# Fitting a nanobody to an acidic, helical patch on an ABM domain protein

This site on an ABM domain-containing protein poses a mixed chemical problem. Aspartate and glutamate side chains, which are costly to strip of water, lie beside a helical surface of alanine, valine and isoleucine. A binder has to cover the nonpolar surface while leaving the charges either solvated or paired.

Target sequence: MTKIYLTGTLTCPDEDIAVVRAALPDHIRLTRAEPGCLSFDIIETVPGTYKVDEIFANRAAFEAHQTRTRASDWYRITGQMARDFAVTEK

Starting nanobody (VHH): EVQLVESGGGVVQPGGSLRLSCAASGFTISDYSMYWYRQAAGIERELIAAILRTGTTYYVDSVKGRFTISRDNSENTMYLQMNSLRAEDTGLYYCARADRLSGGALIDLFGFFSWGQGTLVTVSS

Predicted complex (target, then binder):
Amino acid sequence: MTKIYLTGTLTCPDEDIAVVRAALPDHIRLTRAEPGCLSFDIIETVPGTYKVDEIFANRAAFEAHQTRTRASDWYRITGQMARDFAVTEK
Amino acid sequence: EVQLVESGGGVVQPGGSLRLSCAASGFTISDYSMYWYRQAAGIERELIAAILRTGTTYYVDSVKGRFTISRDNSENTMYLQMNSLRAEDTGLYYCARADRLSGGALIDLFGFFSWGQGTLVTVSS
């Protein structure tokens, strides 16, 4: 099965850093609990910039993750923020 | 001069309700993301609710479903409706405005906030 890799950065406006930090632990916990989530890492490299690295077992797991994320508090907060993501299949 | 004035605090029994107000002056409240924090004795301030510039709201789990943040742009005022109050909700409640960072450096997150003086909420049996 081809694994799905996502890597990139999420950048949040300065005024939203507090709420993004508050919402992040649940997003990490819920994502890591998803079937087919092999790895999910997100770290704040400088204030307001988040390096994201994800690995999913297959396309179906990745798409299920995208669906859950779009319905989440995380996406309500961050959905309009700048993203520079690259998705690859290996 | 940016000022934030909280009001509406008081003493209430468990299960009761209070509505806090945060009257803002010196800026337009809808141009900023606004926050409610609370501080219990011996504990650091904790975020409880936010209303983003976009109108999106966020609540920590401990108040979700019980507290509602809102704003009235015509009165330049933010509100916190608190229902089903518990003893654990006792504390000093602050409203806050998050300022933008100059140059992108963050030394202390709370140093980027404009704060009110706080309003005391006591939930006692």

Numbering runs sequentially along each chain, without an antibody scheme. Structures and outcomes alike are computed rather than measured, with each change in binding reflecting how a structure prediction rates that variant's interface.

At the start, the binder's CDR1 and CDR3 meet the target around Asp14 to Val19, while CDR2 reaches across Val19, Ala22 and Ala23 to Arg76 and Ile77. Each variant is made from and compared with the baseline, the best design so far.

## Y35L and L109Y

Combining Y35L in CDR1 with L109Y in CDR3 sharply reduces predicted binding. Binder Tyr35 lies against target Ala18 and Val19 and hydrogen-bonds to the Glu15 backbone, while binder Leu109 covers target Ile17 and Ala18. Leucine cannot supply that hydrogen bond, and tyrosine may crowd position 109. The variant has no reliable placement on the target, so both explanations are inferences.

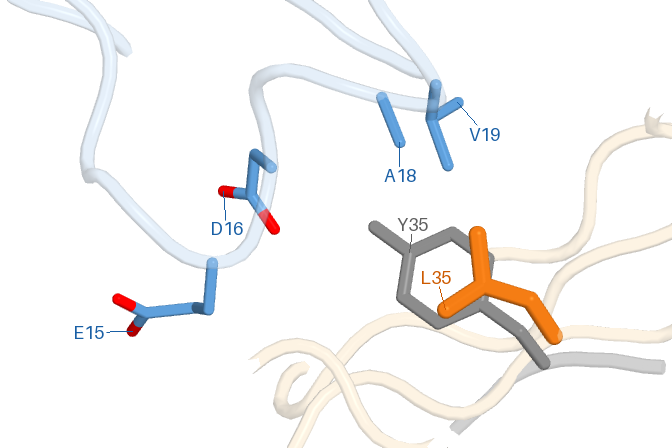
Y35L beside target Glu15, Asp16, Ala18 and Val19, with the old side chain gray, the new one orange and target residues blue. Throughout, dashed lines are the polar contacts of just the one model drawn; a bond that most other predictions lack is treated as absent in the text.

## Y58N and A98K

With Y58N in CDR2 and A98K in CDR3, the design ranks far worse. Binder Tyr58 spans target Val19, Ala22, Ala23 and Ile77, and binder Ala98 rests against target Glu15. The new contacts are uncertain, but asparagine probably covers the nonpolar patch poorly, and lysine may be hard to bury even near an acid.

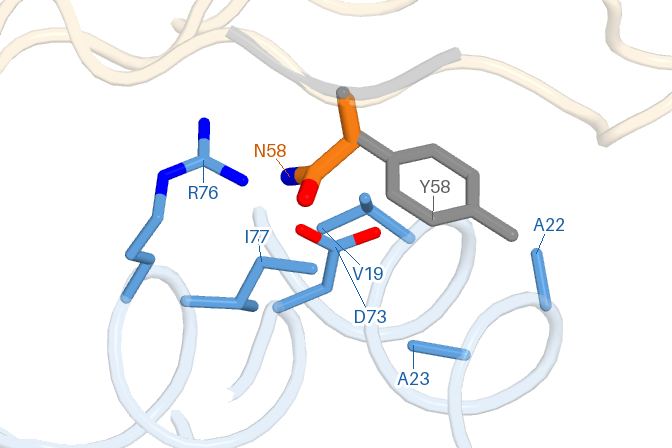
Y58N laid onto the baseline pose, near target Val19, Ala22, Ala23 and Ile77.

## S33N and L101Y

S33N in CDR1 and L101Y in CDR3 send computed binding far down. Binder Ser33 hydrogen-bonds to target Asp16 and, through its backbone, to Glu15. Binder Leu101 touches target Asp14 and also bonds to it through its backbone. Larger side chains may upset these close approaches, though no dependable complex emerges to show how.

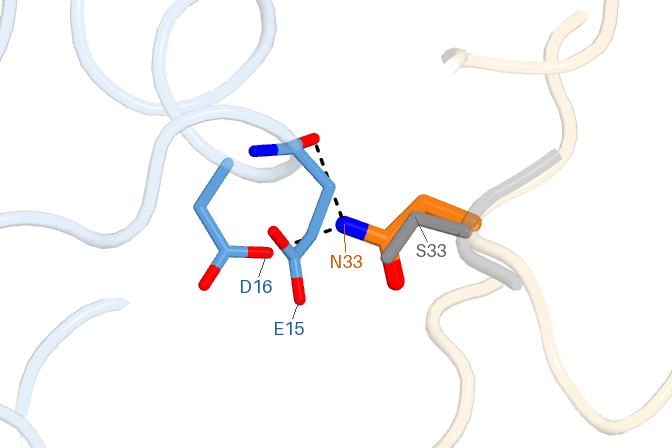
S33N beside target Glu15 and Asp16.

## Y35N and R53Y

The variant carrying Y35N and R53Y underperforms badly in silico, and its docking is unresolved. Asparagine likely falls short of the target backbone that binder Tyr35 reaches. In CDR2, replacing Arg53 also removes the charge behind a salt bridge with target Glu15.

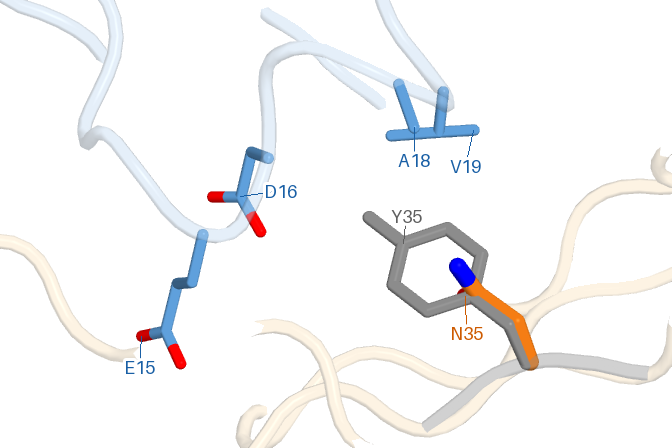
Y35N laid onto the baseline pose, near target Glu15, Ala18 and Val19.

## D31S and S33T

D31S and S33T, both in CDR1, improve predicted binding. Binder Thr33 keeps serine's contact with target Glu15 and its hydrogen bond to Asp16, although its backbone bond to Glu15 disappears. Binder Arg53 now also rests against that glutamate. Position 31 only grazes it with either side chain, but removing a negative charge may ease repulsion. Either mutation could be responsible, and both enter the baseline.

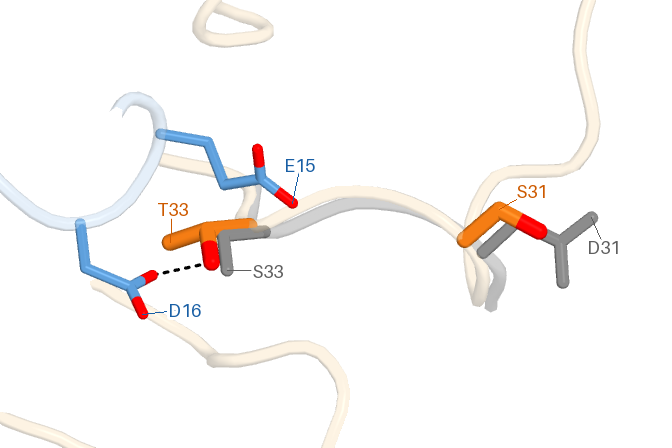
S33T and D31S with target Glu15 and Asp16.

## Y35L and A98R

Pairing Y35L with A98R makes computed binding fall steeply. In this baseline, binder Tyr35 hydrogen-bonds to the backbone of target Glu15 and Val19, which a leucine side chain cannot do. Arginine puts a long, charged group where binder Ala98 meets target Glu15. Neither effect can be traced, since the modelled complex is unreliable.

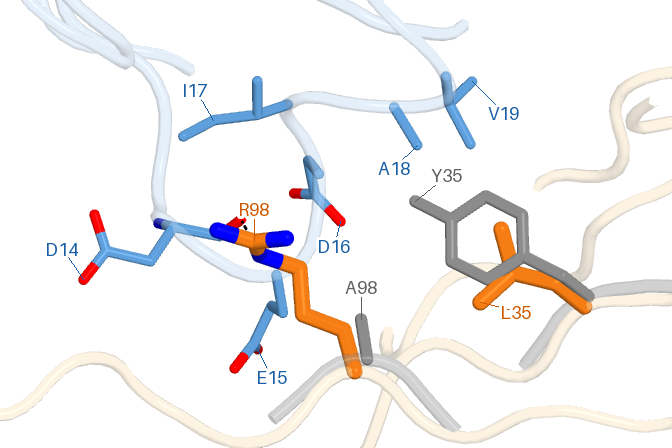
Y35L and A98R along target Asp14 to Val19.

## T33H and Y35M

Predicted binding with T33H and Y35M is greatly reduced, and no clear binding mode remains. Histidine may be too bulky to reproduce the bond from binder Thr33 to target Asp16. Methionine could cover target Ala18 and Val19, but it lacks the ring and hydroxyl of binder Tyr35.

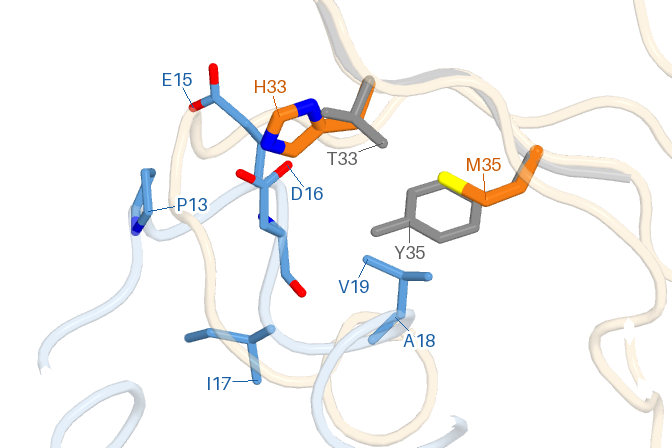
Y35M and T33H laid onto the baseline pose, near target Glu15, Asp16, Ala18 and Val19.

## T56N and R100N

T56N in CDR2 together with R100N in CDR3 ranks much worse. Binder Thr56 leans on target Arg76, and binder Arg100 forms a salt bridge with target Glu15. Losing a positive charge beside an acidic patch is a plausible cause, but the variant cannot be placed with confidence, and neither mutation is tested alone.

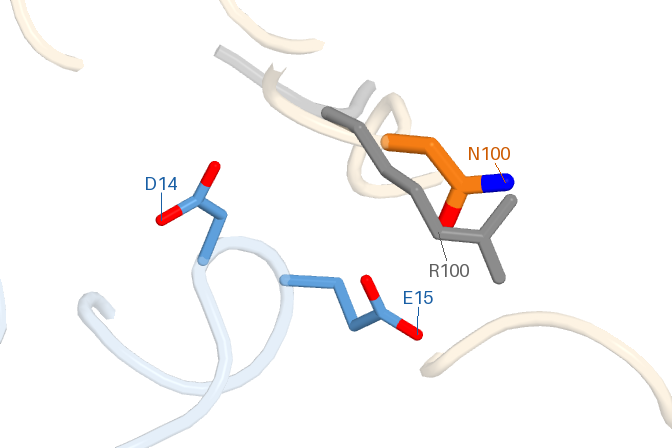
R100N laid onto the baseline pose, beside target Asp14 and Glu15.

## T54N and A98F

With T54N and A98F, computed binding goes up. Binder Phe98 lies against target Asp14 and Glu15, where alanine reaches only Glu15. Acidic residues have methylene groups and backbone surface that a ring can cover. Binder Thr33 gains a backbone hydrogen bond to target Glu15, while binder Arg100 loses its salt bridge there and binder Leu101 its bond to target Asp14.

Position 54 in CDR2 makes no consistent contact before or after, so Phe98 is the likelier contributor, though it is not isolated. Both mutations are carried forward.

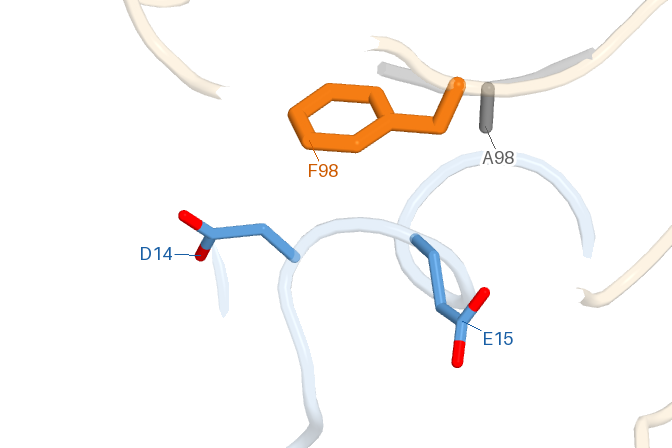
A98F beside target Asp14 and Glu15.

## T56I and Y58F

T56I and Y58F leave predicted binding essentially unchanged. Binder Ile56 touches target Arg76 as threonine does. Binder Phe58 still covers target Val19, Ala22, Ala23 and Ile77, but gives up tyrosine's hydrogen bond to the Ala22 backbone. This suggests that the ring matters more than the hydroxyl. The baseline stays as it is.

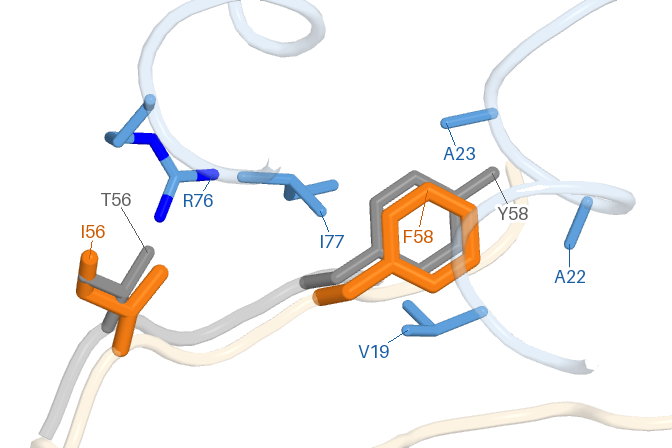
Y58F and T56I with target Val19, Ala22, Ala23, Arg76 and Ile77.

## Y32S and Y58F

The combination of Y32S and Y58F outperforms the baseline in silico. Binder Phe58 again keeps the nonpolar contacts without the hydrogen bond, and position 32 in CDR1 only brushes target Glu15 as either tyrosine or serine. Comparison with the previous variant hints at a role for Ser32, but the contacts do not explain the gain. Both mutations join the baseline.

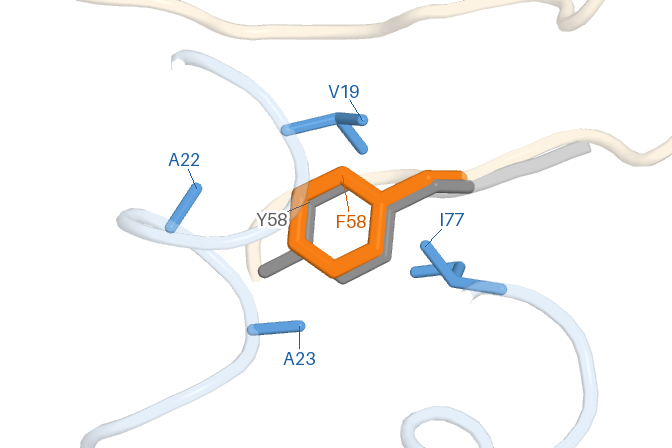
Y58F against target Val19, Ala22, Ala23 and Ile77.

## R100N and L109K

R100N and L109K bring a large drop in computed binding, with no trustworthy pose. Binder Arg100 now forms a salt bridge with target Asp14, which asparagine cannot keep. Lysine puts a charge where binder Leu109 covers target Ile17 and Ala18, probably a poor match for those nonpolar residues.

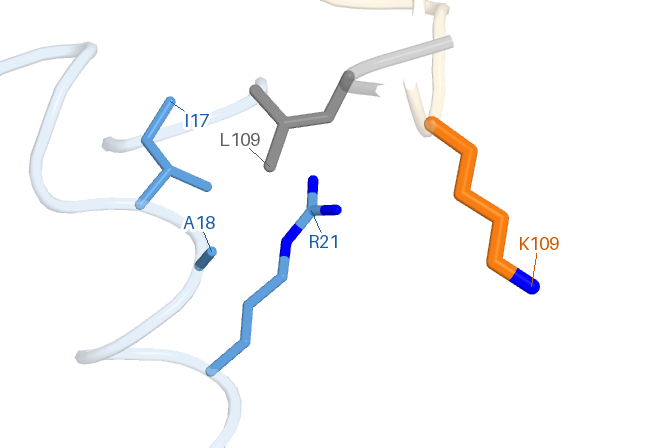
L109K laid onto the baseline pose, near target Ile17, Ala18 and Arg21.

## S31Q and F98N

The S31Q and F98N variant ranks far worse. Binder Gln31, like serine, scarcely reaches target Glu15. Binder Asn98 still touches Glu15 but trades the ring's contact with target Asp14 for a hydrogen bond to its backbone, and binder Leu52 gains contact with target Asp16. These additions apparently fail to make up for the lost aromatic surface, although Gln31 may share the cost.

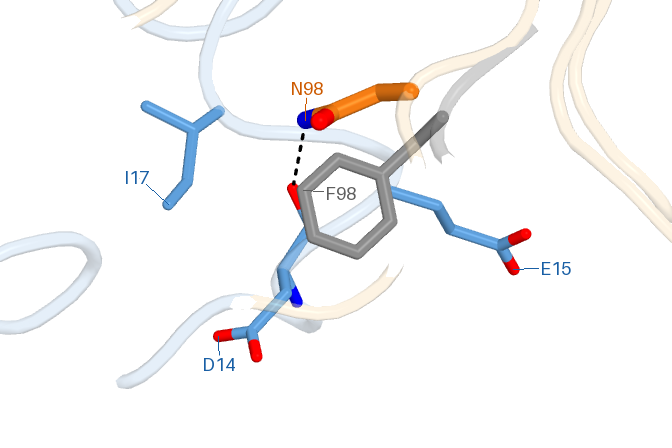
F98N with target Asp14, Glu15 and Ile17.

## Y35N and A50L

Y35N with A50L in CDR2 strongly reduces predicted binding. Binder Tyr35 and Ala50 both touch target Val19, so this pair plausibly opens a gap on one side of the valine and crowds another. The modelled arrangement is too uncertain to confirm this.

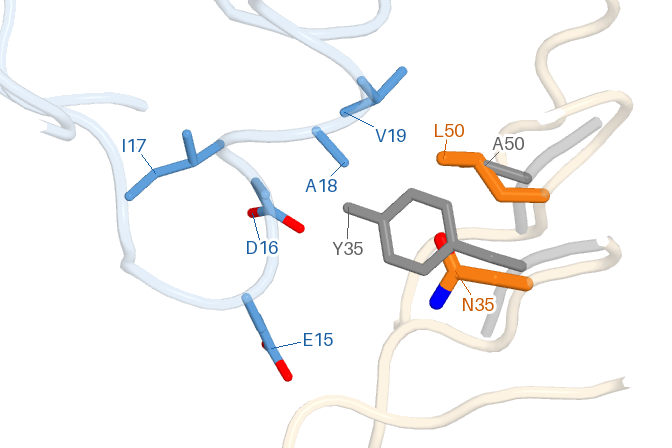
Y35N and A50L along target Glu15 to Val19.

## F98E and D99V

After F98E and D99V in CDR3, computed binding goes down sharply and the nanobody has no settled position. Glutamate replaces the ring lying against target Asp14 and Glu15, where it would probably be repelled. Binder Asp99 has no regular target contact, though changing it could reshape the loop.

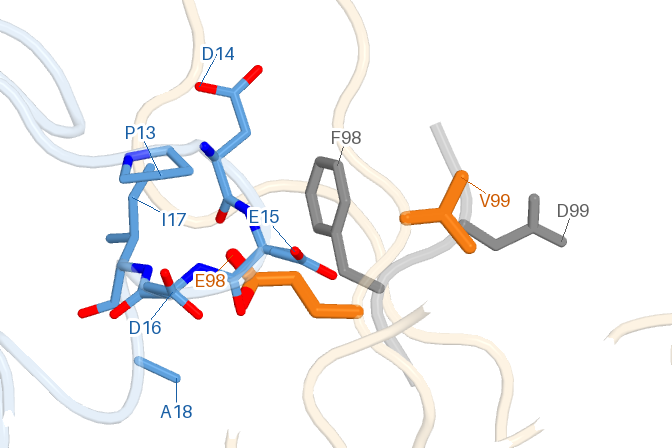
F98E and D99V laid onto the baseline pose, along target Pro13 to Ala18.

## F98N and L106R

F98N paired with L106R in CDR3 underperforms in silico by a wide margin. Binder Asn98 again bonds to the backbone of target Asp14. Binder Leu106 rests on target Asp14 and Pro47, whereas arginine only skims Pro47, and binder Tyr35 loses its bond to the target's Val19 backbone. Looser CDR3 packing is a reasonable explanation, with either mutation contributing.

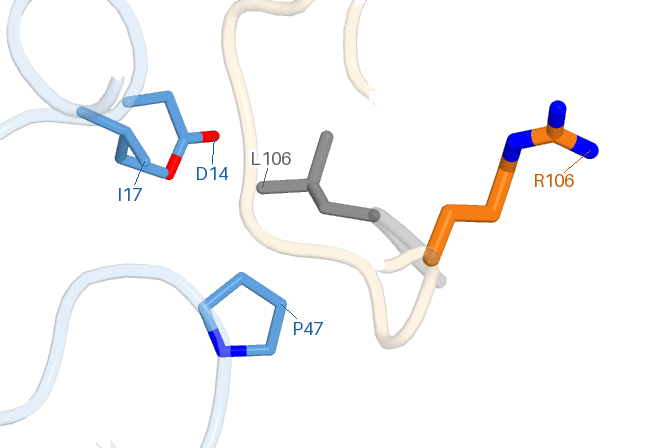
L106R near target Asp14, Ile17 and Pro47.

## The resulting design

The best design carries D31S, Y32S, S33T, T54N, Y58F and A98F. It ranks far better than the start, and its interface is predicted with confidence.

Final sequence: EVQLVESGGGVVQPGGSLRLSCAASGFTISSSTMYWYRQAAGIERELIAAILRNGTTFYVDSVKGRFTISRDNSENTMYLQMNSLRAEDTGLYYCARFDRLSGGALIDLFGFFSWGQGTLVTVSS

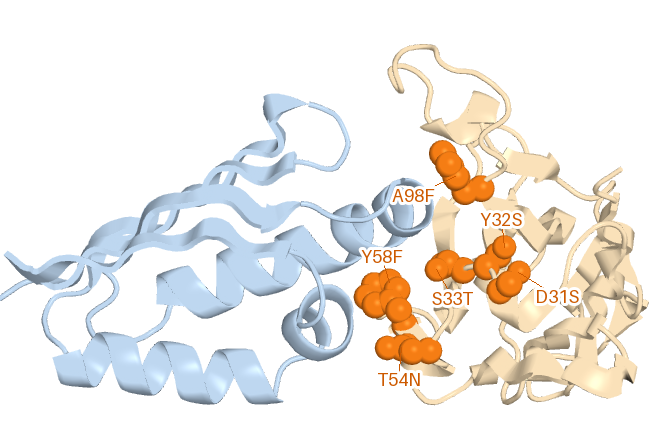
The whole final complex, with the target pale blue, the binder pale orange and side chains that differ from the start as orange spheres.

## What this target wants from a binder

Because the mutations come in pairs, preferences at single positions remain inferences. The predictions favor aromatic binder residues along the target's Asp14 to Ala23 stretch: Phe98 against Asp14 and Glu15, Tyr35 over Ala18 and Val19 with a hydroxyl for backbone bonding, and phenylalanine or tyrosine at 58 on the patch that includes Ile77. Every variant lacking Tyr35 ranks far worse.

Around these, the predictions favor a small hydroxyl side chain at binder position 33 for target Asp16, a compact Ala50, nonpolar Leu106 and Leu109, and Arg100 near the target's acids. Serine is compatible with the peripheral binder positions 31 and 32.

The changes to avoid, on these predictions, are swapping the interface rings for small polar groups, enlarging position 33 beyond threonine, and placing charges at 98, 106 or 109. Even on this acidic site, variants that trade those nonpolar contacts for positive charge lose predicted binding.